Researcher: The target is an HTH araC/xylS-type domain-containing protein from Hyphomicrobiales, possibly one domain of it: MRLVDQLLLAAFRTSTGLAPFQWLPHRRVEAATDLLRQPRHSLREIALACGFFDQSHVTKVFTRIVGTSPGAWQCNLDE

The starting design is a 79-residue minibinder: SPEESAEARRARYEEIRRKLLRNHSRWVREAIERGEPREEIAESVERFHSGVFKAVPEDEPMVRIMREVKRVVMEILAA

In silico complex, binder last:
């Protein structure tokens, strides 16, 4: 990573108390929950729309932040 | 914080806004002073903003603040 990028991240952290890497996953998961609540989307579609690399990536990050997998969470919506 | 009043939250975001404007303006001026190529600085700004805000709602206070910050930084780069 370039020095200019490192210093920009530090400026953000100094200003907000959070690195973008800490803030961004939370925001992306929130967008994913919105899509999971609406007419059914595939996890692959949700991953692409919300900026995750793939279905495995959204599952890992979502589970860490929400406490359950997207599939389990979505299953409760289908009930 | 979960116990923060709406008034306190608004004041905190205003403080964050002031810090972001100050620190990111300082960052871009210091990058120019170090002799970083302006196109590399602009690339860093674009990567940061597009990566951080790709799937974040437009009414999010941080999104509005960071759009203002980006505009100010790009004006400094164009000077």
């Amino acid at each position: 990573m370039r020095l200019v990028d490192q210093l920009l991240l530090a400026a953000f952290r100094t200003s907000t108390g959070l690195a973008p890497f800490q803030w961004l996953p939370h925001r992306r998961v929130e967008a994913a929950t919105d899509l999971l609540r609406q007419p059914r989307h595939s996890l692959r579609e949700i991953a692409l729309a919300c900026g995750f690399f793939d279905q495995s990536h959204v599952t890992k990050v979502f589970t860490r932040i929400v406490g359950t997998s997207p599939g389990a969470w979505q299953c409760n919506l289908d009930e | 914080s979960p116990e923060e009043s709406a008034e306190a939250r608004r004041a905190r975001y205003e403080e964050i806004r002031r810090k972001l404007l100050r620190n990111h303006s300082r960052w871009v001026r210091e990058a120019i002073e170090r002799g970083e190529p302006r196109e590399e600085i602009a690339e860093s700004v674009e990567r940061f903003h597009s990566g951080v805000f790709k799937a974040v709602p437009e009414d999010e206070p941080m999104v509005r603040i960071m759009r203002e910050v980006k505009r100010v930084v790009m004006e400094i780069l164009a000077a």

How does it sit?

Modeller: The structures here are computed, so every effect on binding is a prediction rather than a measurement. On binder helix 1, Leu20, His24 and Trp27 cover a largely nonpolar target strip from Val4 to Thr16, while Lys19 and Asn23 hydrogen-bond to target Ser15. On helix 2, Ser44 and Arg47 engage target Asp5, and binder Phe48 rests against target Leu8, Leu9, Phe12 and Pro20. Binder Phe53, Val56 and Met62 gather around target Trp23.

Researcher: What does G51Y do in binder helix 2?

Modeller: Predicted binding is reduced. The glycine has no steady target contact, and the mutant cannot be placed reliably, so contacts don't explain the loss.

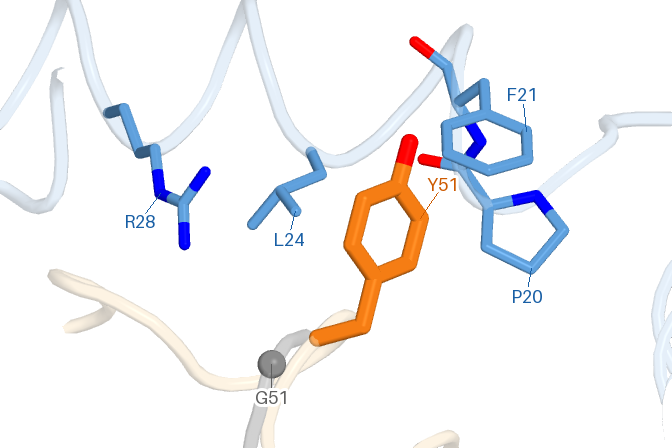
G51Y overlaid on the earlier pose, with the old residue gray, the new orange, and target Pro20, Phe21, Leu24 and Arg28 blue. The close-ups each come from a single predicted structure, whose polar contacts are dashed; some don't hold up in repeat predictions, and the text doesn't count them.

Researcher: And V52Y, next door?

Modeller: Predicted binding is essentially unchanged. The side chain trades target Pro20 for Trp23 as the pose shifts, while binder Phe53 and Val56 lose that tryptophan. These changes may cancel.

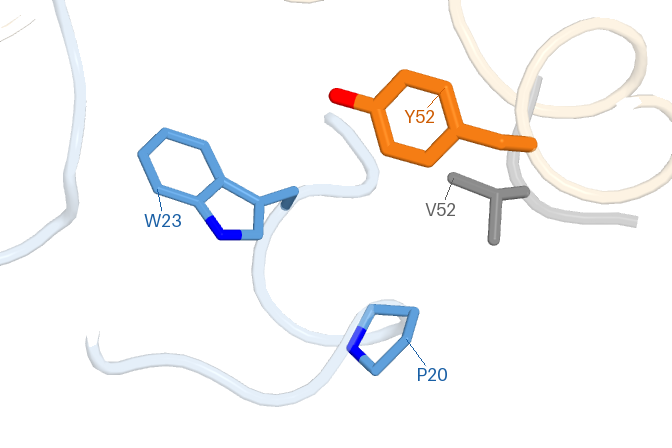
V52Y with target Pro20 and Trp23.

Researcher: What about W27V in helix 1?

Modeller: It is a predicted gain, and this mutant becomes the parent sequence, the basis for further mutations and comparisons. Valine gives up tryptophan's packing and backbone hydrogen bond with target Val4 but keeps Leu7 and Leu8. Binder His24 gains a hydrogen bond to the target Leu8 backbone, so removing the indole may let the helix settle differently.

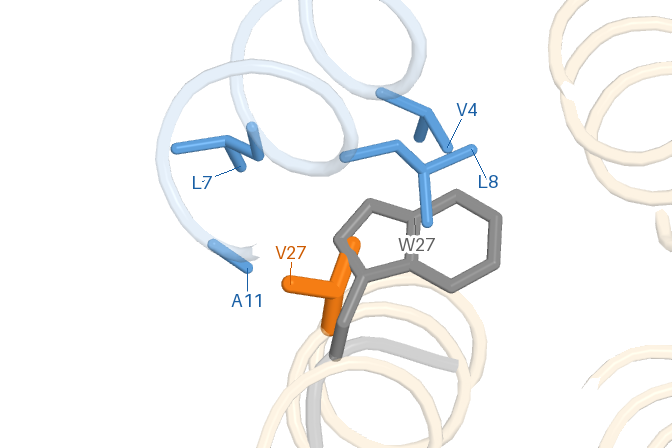
W27V with target Val4, Leu7, Leu8 and Ala11.

Researcher: How does R47Y fare in helix 2?

Modeller: It scores about level with the parent sequence. Tyrosine loses the salt bridge to target Asp5 but also removes a positive charge near target Arg2, plausibly an even trade.

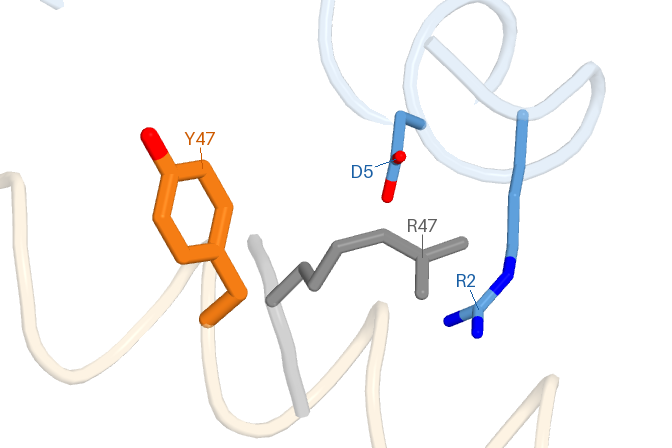
R47Y with target Arg2 and Asp5.

Researcher: And P2R with K19D, both in helix 1?

Modeller: Computed binding holds steady. Position 2 loses its contacts with target Arg37 and Trp73. Binder Asp19 still touches target Ser15, though without the backbone hydrogen bond, so these lost contacts appear dispensable.

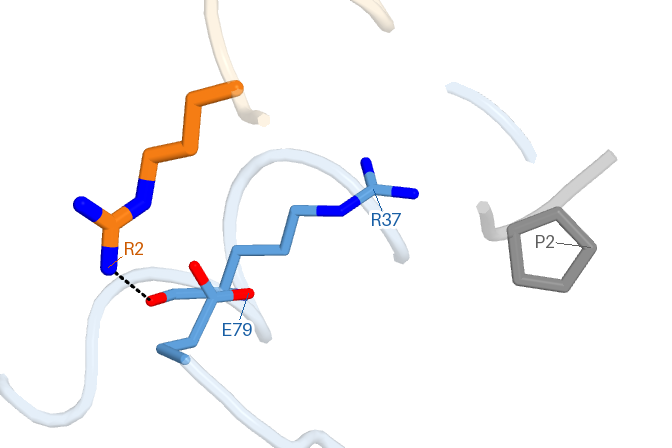
P2R with target Arg37 and Glu79.

Researcher: What about E4G in helix 1, together with R47K?

Modeller: Predicted binding stays about the same. Glycine removes a negative charge near target Glu30, and lysine keeps the bridge to target Asp5 while avoiding Arg2. Easing those apparent repulsions brings no evident benefit.

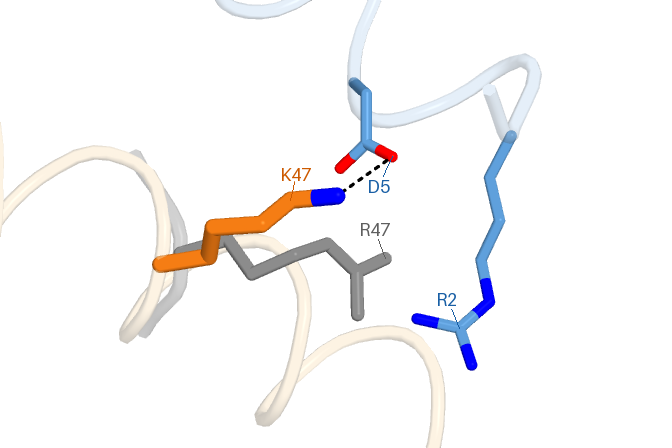
R47K with target Arg2 and Asp5.

Researcher: And V56I with P57A, where helix 2 meets the loop?

Modeller: Computed binding goes up, and both mutations join the parent sequence. Isoleucine offers target Trp23 one more carbon than valine, while position 57 has no steady contact before or after. Nearby, binder Ala55 reaches target Pro20, binder Glu58 pairs with target Arg28, and binder Asp59 hydrogen-bonds to target Trp23, although some contacts elsewhere disappear. Better packing and a freer loop could both contribute.

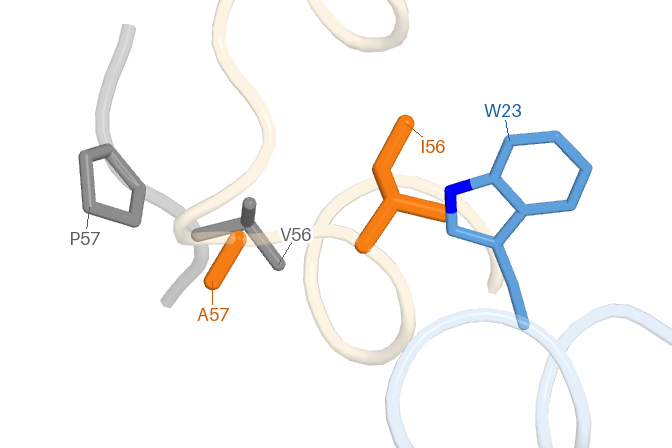
V56I and P57A with target Trp23.

Researcher: What does S44R do in helix 2?

Modeller: It brings a predicted loss. Serine touches target Val4 and hydrogen-bonds to Asp5. Arginine forms a salt bridge with that aspartate but also lies against target Arg2, where repulsion may outweigh the new attraction.

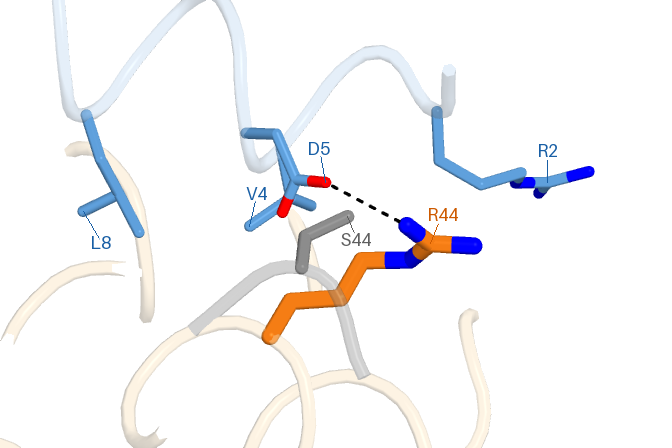
S44R with target Arg2, Val4, Asp5 and Leu8.

Researcher: How about E3L in helix 1, with I56V?

Modeller: This mutant scores below the parent sequence. Neither residue at position 3 steadily contacts the target. Valine still meets target Trp23, but binder Tyr13 no longer does. That suggests isoleucine's extra carbon matters, though E3L may contribute.

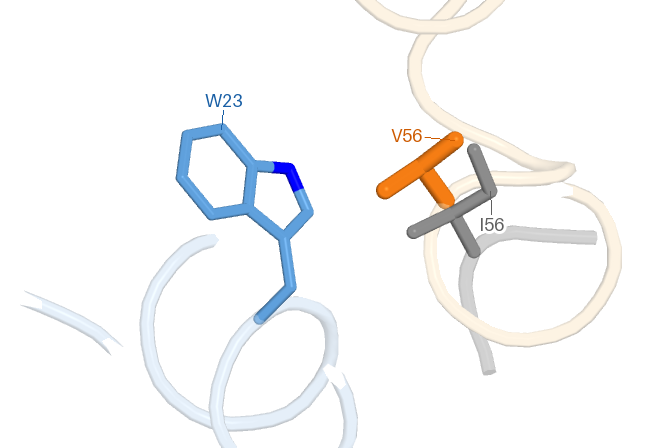
I56V with target Trp23.

Researcher: And Y13K in helix 1?

Modeller: Computed binding goes down. Tyrosine leans on target Trp23 and hydrogen-bonds to Arg27, whereas lysine does neither. A positive side chain probably makes a poor neighbour for that arginine.

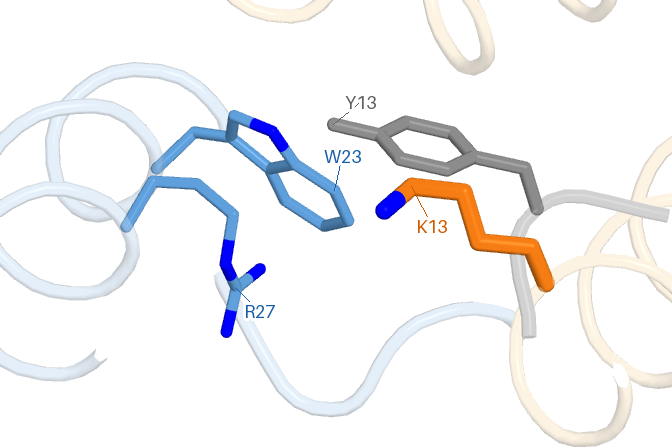
Y13K with target Trp23 and Arg27.

Researcher: What happens with I56L?

Modeller: Predicted binding is reduced. Leucine still touches target Trp23, but binder Asp59 loses its hydrogen bond to that ring, and binder Glu58 its bridge to target Arg28. Since leucine and isoleucine are the same size, branching seems to matter for positioning the loop.

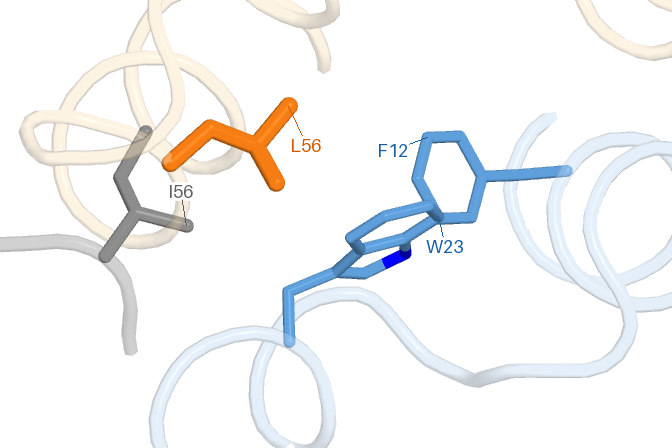
I56L with target Phe12 and Trp23.

Researcher: And I56H?

Modeller: That is a large predicted loss. Histidine remains against target Trp23, but the pose shifts, separating binder Tyr13 from that ring and binder Val52 and Ala55 from target Pro20. A flat, polar side chain apparently fits poorly in isoleucine's place.

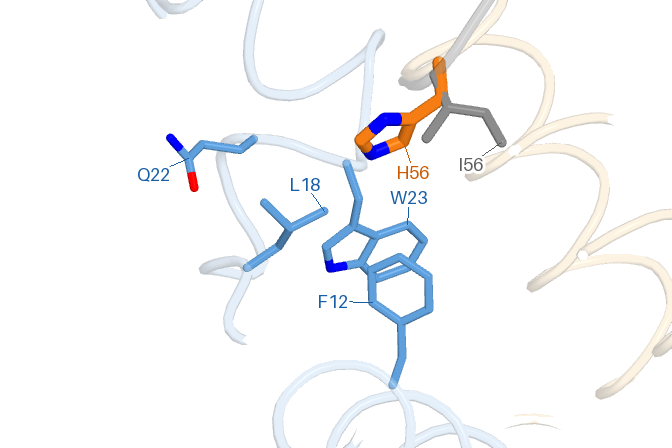
I56H with target Phe12, Leu18, Gln22 and Trp23.

Researcher: What about L20V in helix 1, with D59M in the loop?

Modeller: The pair scores below the parent sequence. The shorter valine keeps target Ser15 but loses Phe12 and Thr16. Methionine touches target Trp23 and Arg27 without aspartate's hydrogen bond and salt bridge. Either mutation could be responsible.

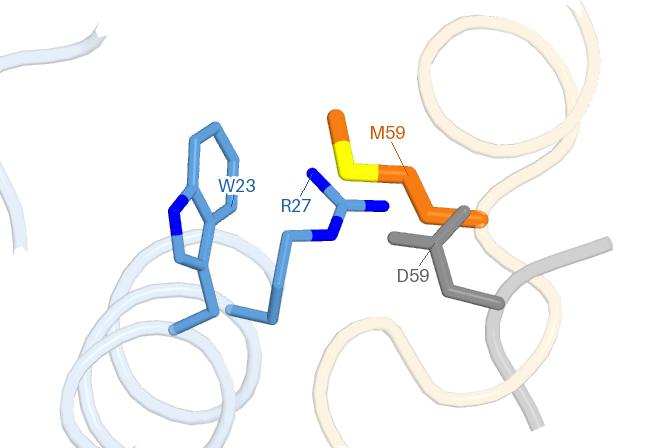
D59M with target Trp23 and Arg27.

Researcher: And N23T in helix 1, with D59T?

Modeller: Computed binding goes down. Binder Thr23 preserves the hydrogen bond to target Ser15, though binder Lys19 loses its own. Like methionine, binder Thr59 merely rests against target Trp23 and Arg27. Both mutants point to the value of aspartate's polar contacts, but neither isolates it.

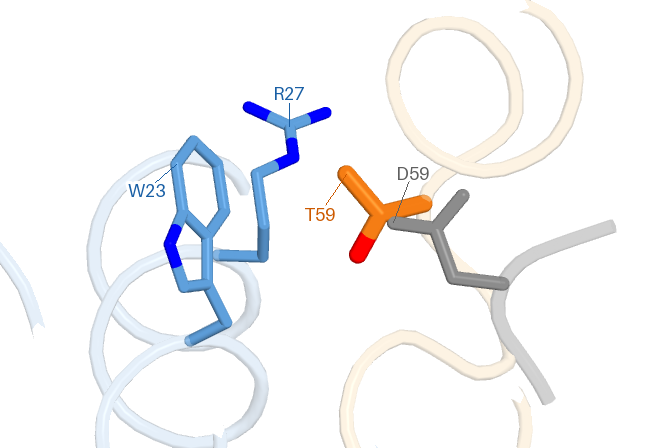
D59T with target Trp23 and Arg27.

Researcher: How do R9E in helix 1 and F48Y in helix 2 fare together?

Modeller: Predicted binding is improved, and both enter the parent sequence. Glutamate turns a like-charge encounter with target Arg27 into a salt bridge. Tyrosine keeps target Leu8 and Leu9, loses Phe12, and adds a hydrogen bond to the Leu8 backbone, while binder His24 loses its bond there. The credit cannot be divided between the mutations.

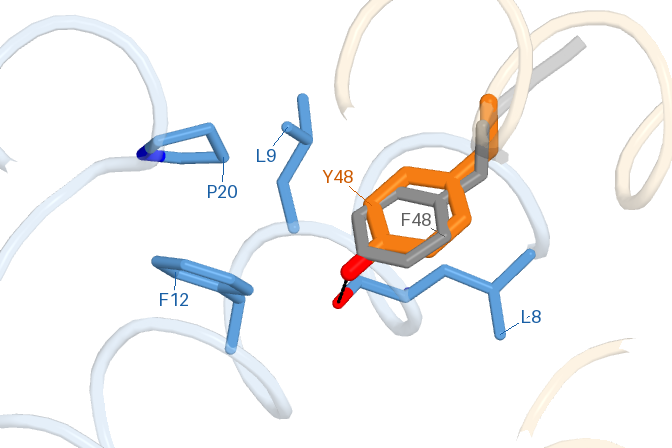
F48Y with target Leu8, Leu9, Phe12 and Pro20.

Researcher: What does V27Y do?

Modeller: There is no clear predicted change. Tyrosine keeps target Leu7 and exchanges Leu8 for Ala11. A ring is tolerated here, so valine's predicted advantage over tryptophan is probably more than a matter of being small.

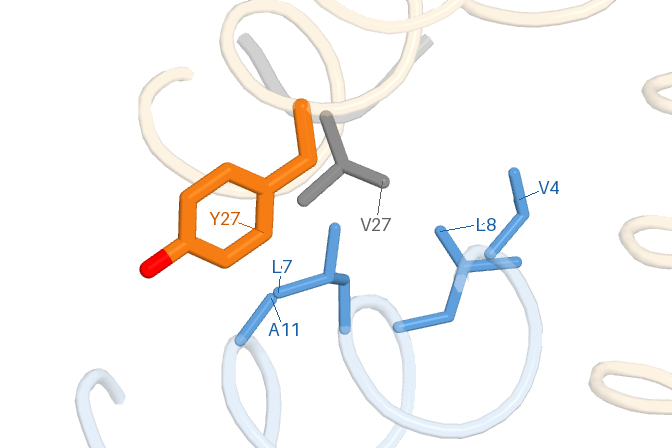
V27Y with target Val4, Leu7, Leu8 and Ala11.

Researcher: And H24F in helix 1?

Modeller: It scores far below the parent sequence. Phenylalanine touches target Leu8, Ala11 and Phe12 just as histidine does, but binder Tyr48 loses its hydrogen bond to the target backbone. Histidine's smaller, polar ring may support that arrangement.

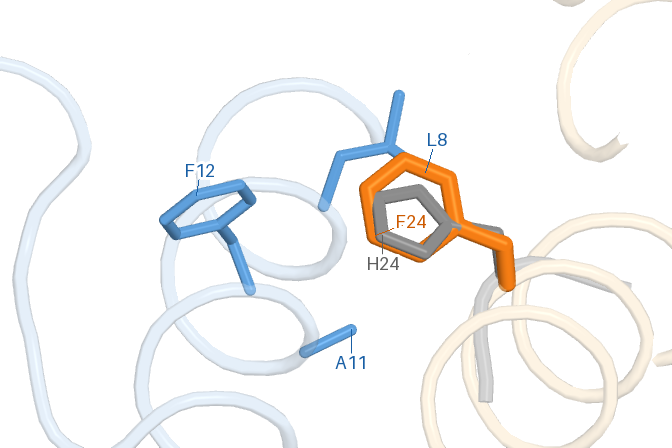
H24F with target Leu8, Ala11 and Phe12.

Researcher: What about H24W with R47N?

Modeller: Computed binding goes down sharply. Tryptophan loses target Phe12 and hydrogen-bonds to the Leu8 backbone, while binder Tyr48 again loses that bond. Asparagine drops the bridge to target Asp5. Because R47Y drops it with little effect, the bulky ring at position 24 is the likelier cause.

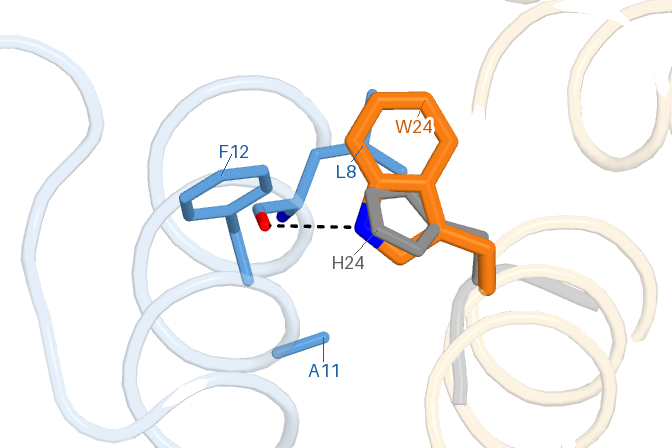
H24W with target Leu8, Ala11 and Phe12.

Researcher: And E40M in helix 2, with A57V in the loop?

Modeller: Predicted binding is effectively unchanged. Methionine lies against target Arg2, which glutamate only grazes, and position 57 just brushes target Leu24 either way. New polar contacts from binder Glu36 and Ser44 to target Arg2 bring no evident advantage.

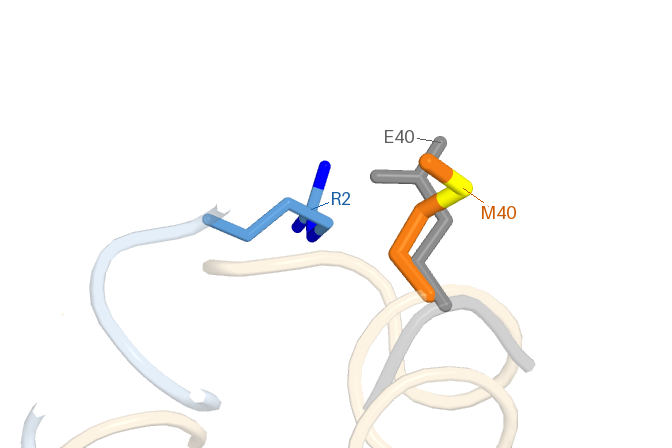
E40M with target Arg2.

Researcher: Which design is best overall?

Modeller: The one carrying R9E, W27V, F48Y, V56I and P57A. It scores far above the start, with a confidently predicted interface: SPEESAEAERARYEEIRRKLLRNHSRVVREAIERGEPREEIAESVERYHSGVFKAIAEDEPMVRIMREVKRVVMEILAA

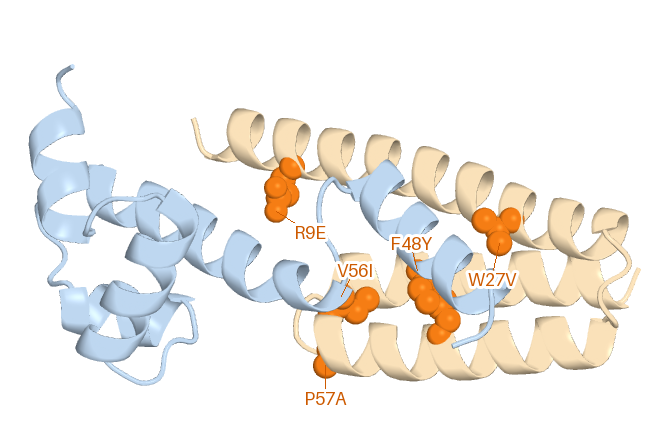
The final complex, with the target pale blue, the binder pale orange and side chains that differ from the start as orange spheres.

Researcher: So what does this target want from a binder?

Modeller: The predictions favor nonpolar cover for the target strip from Leu7 to Thr16, supplied by binder Leu20 and Val27. Alongside, they favor compact, polar His24, with Tyr48 hydrogen-bonding to the target backbone. Against target Trp23, they prefer isoleucine at binder position 56. Target Arg27 and Arg28 appear to suit acidic partners, here binder Glu9, Glu58 and Asp59, plus a hydrogen bond from Tyr13.

They argue most strongly against phenylalanine or tryptophan at binder position 24 and histidine at 56. Leucine at 56, tyrosine at 51, and positive side chains at 13 or 44, near the target's arginines, are also disfavored.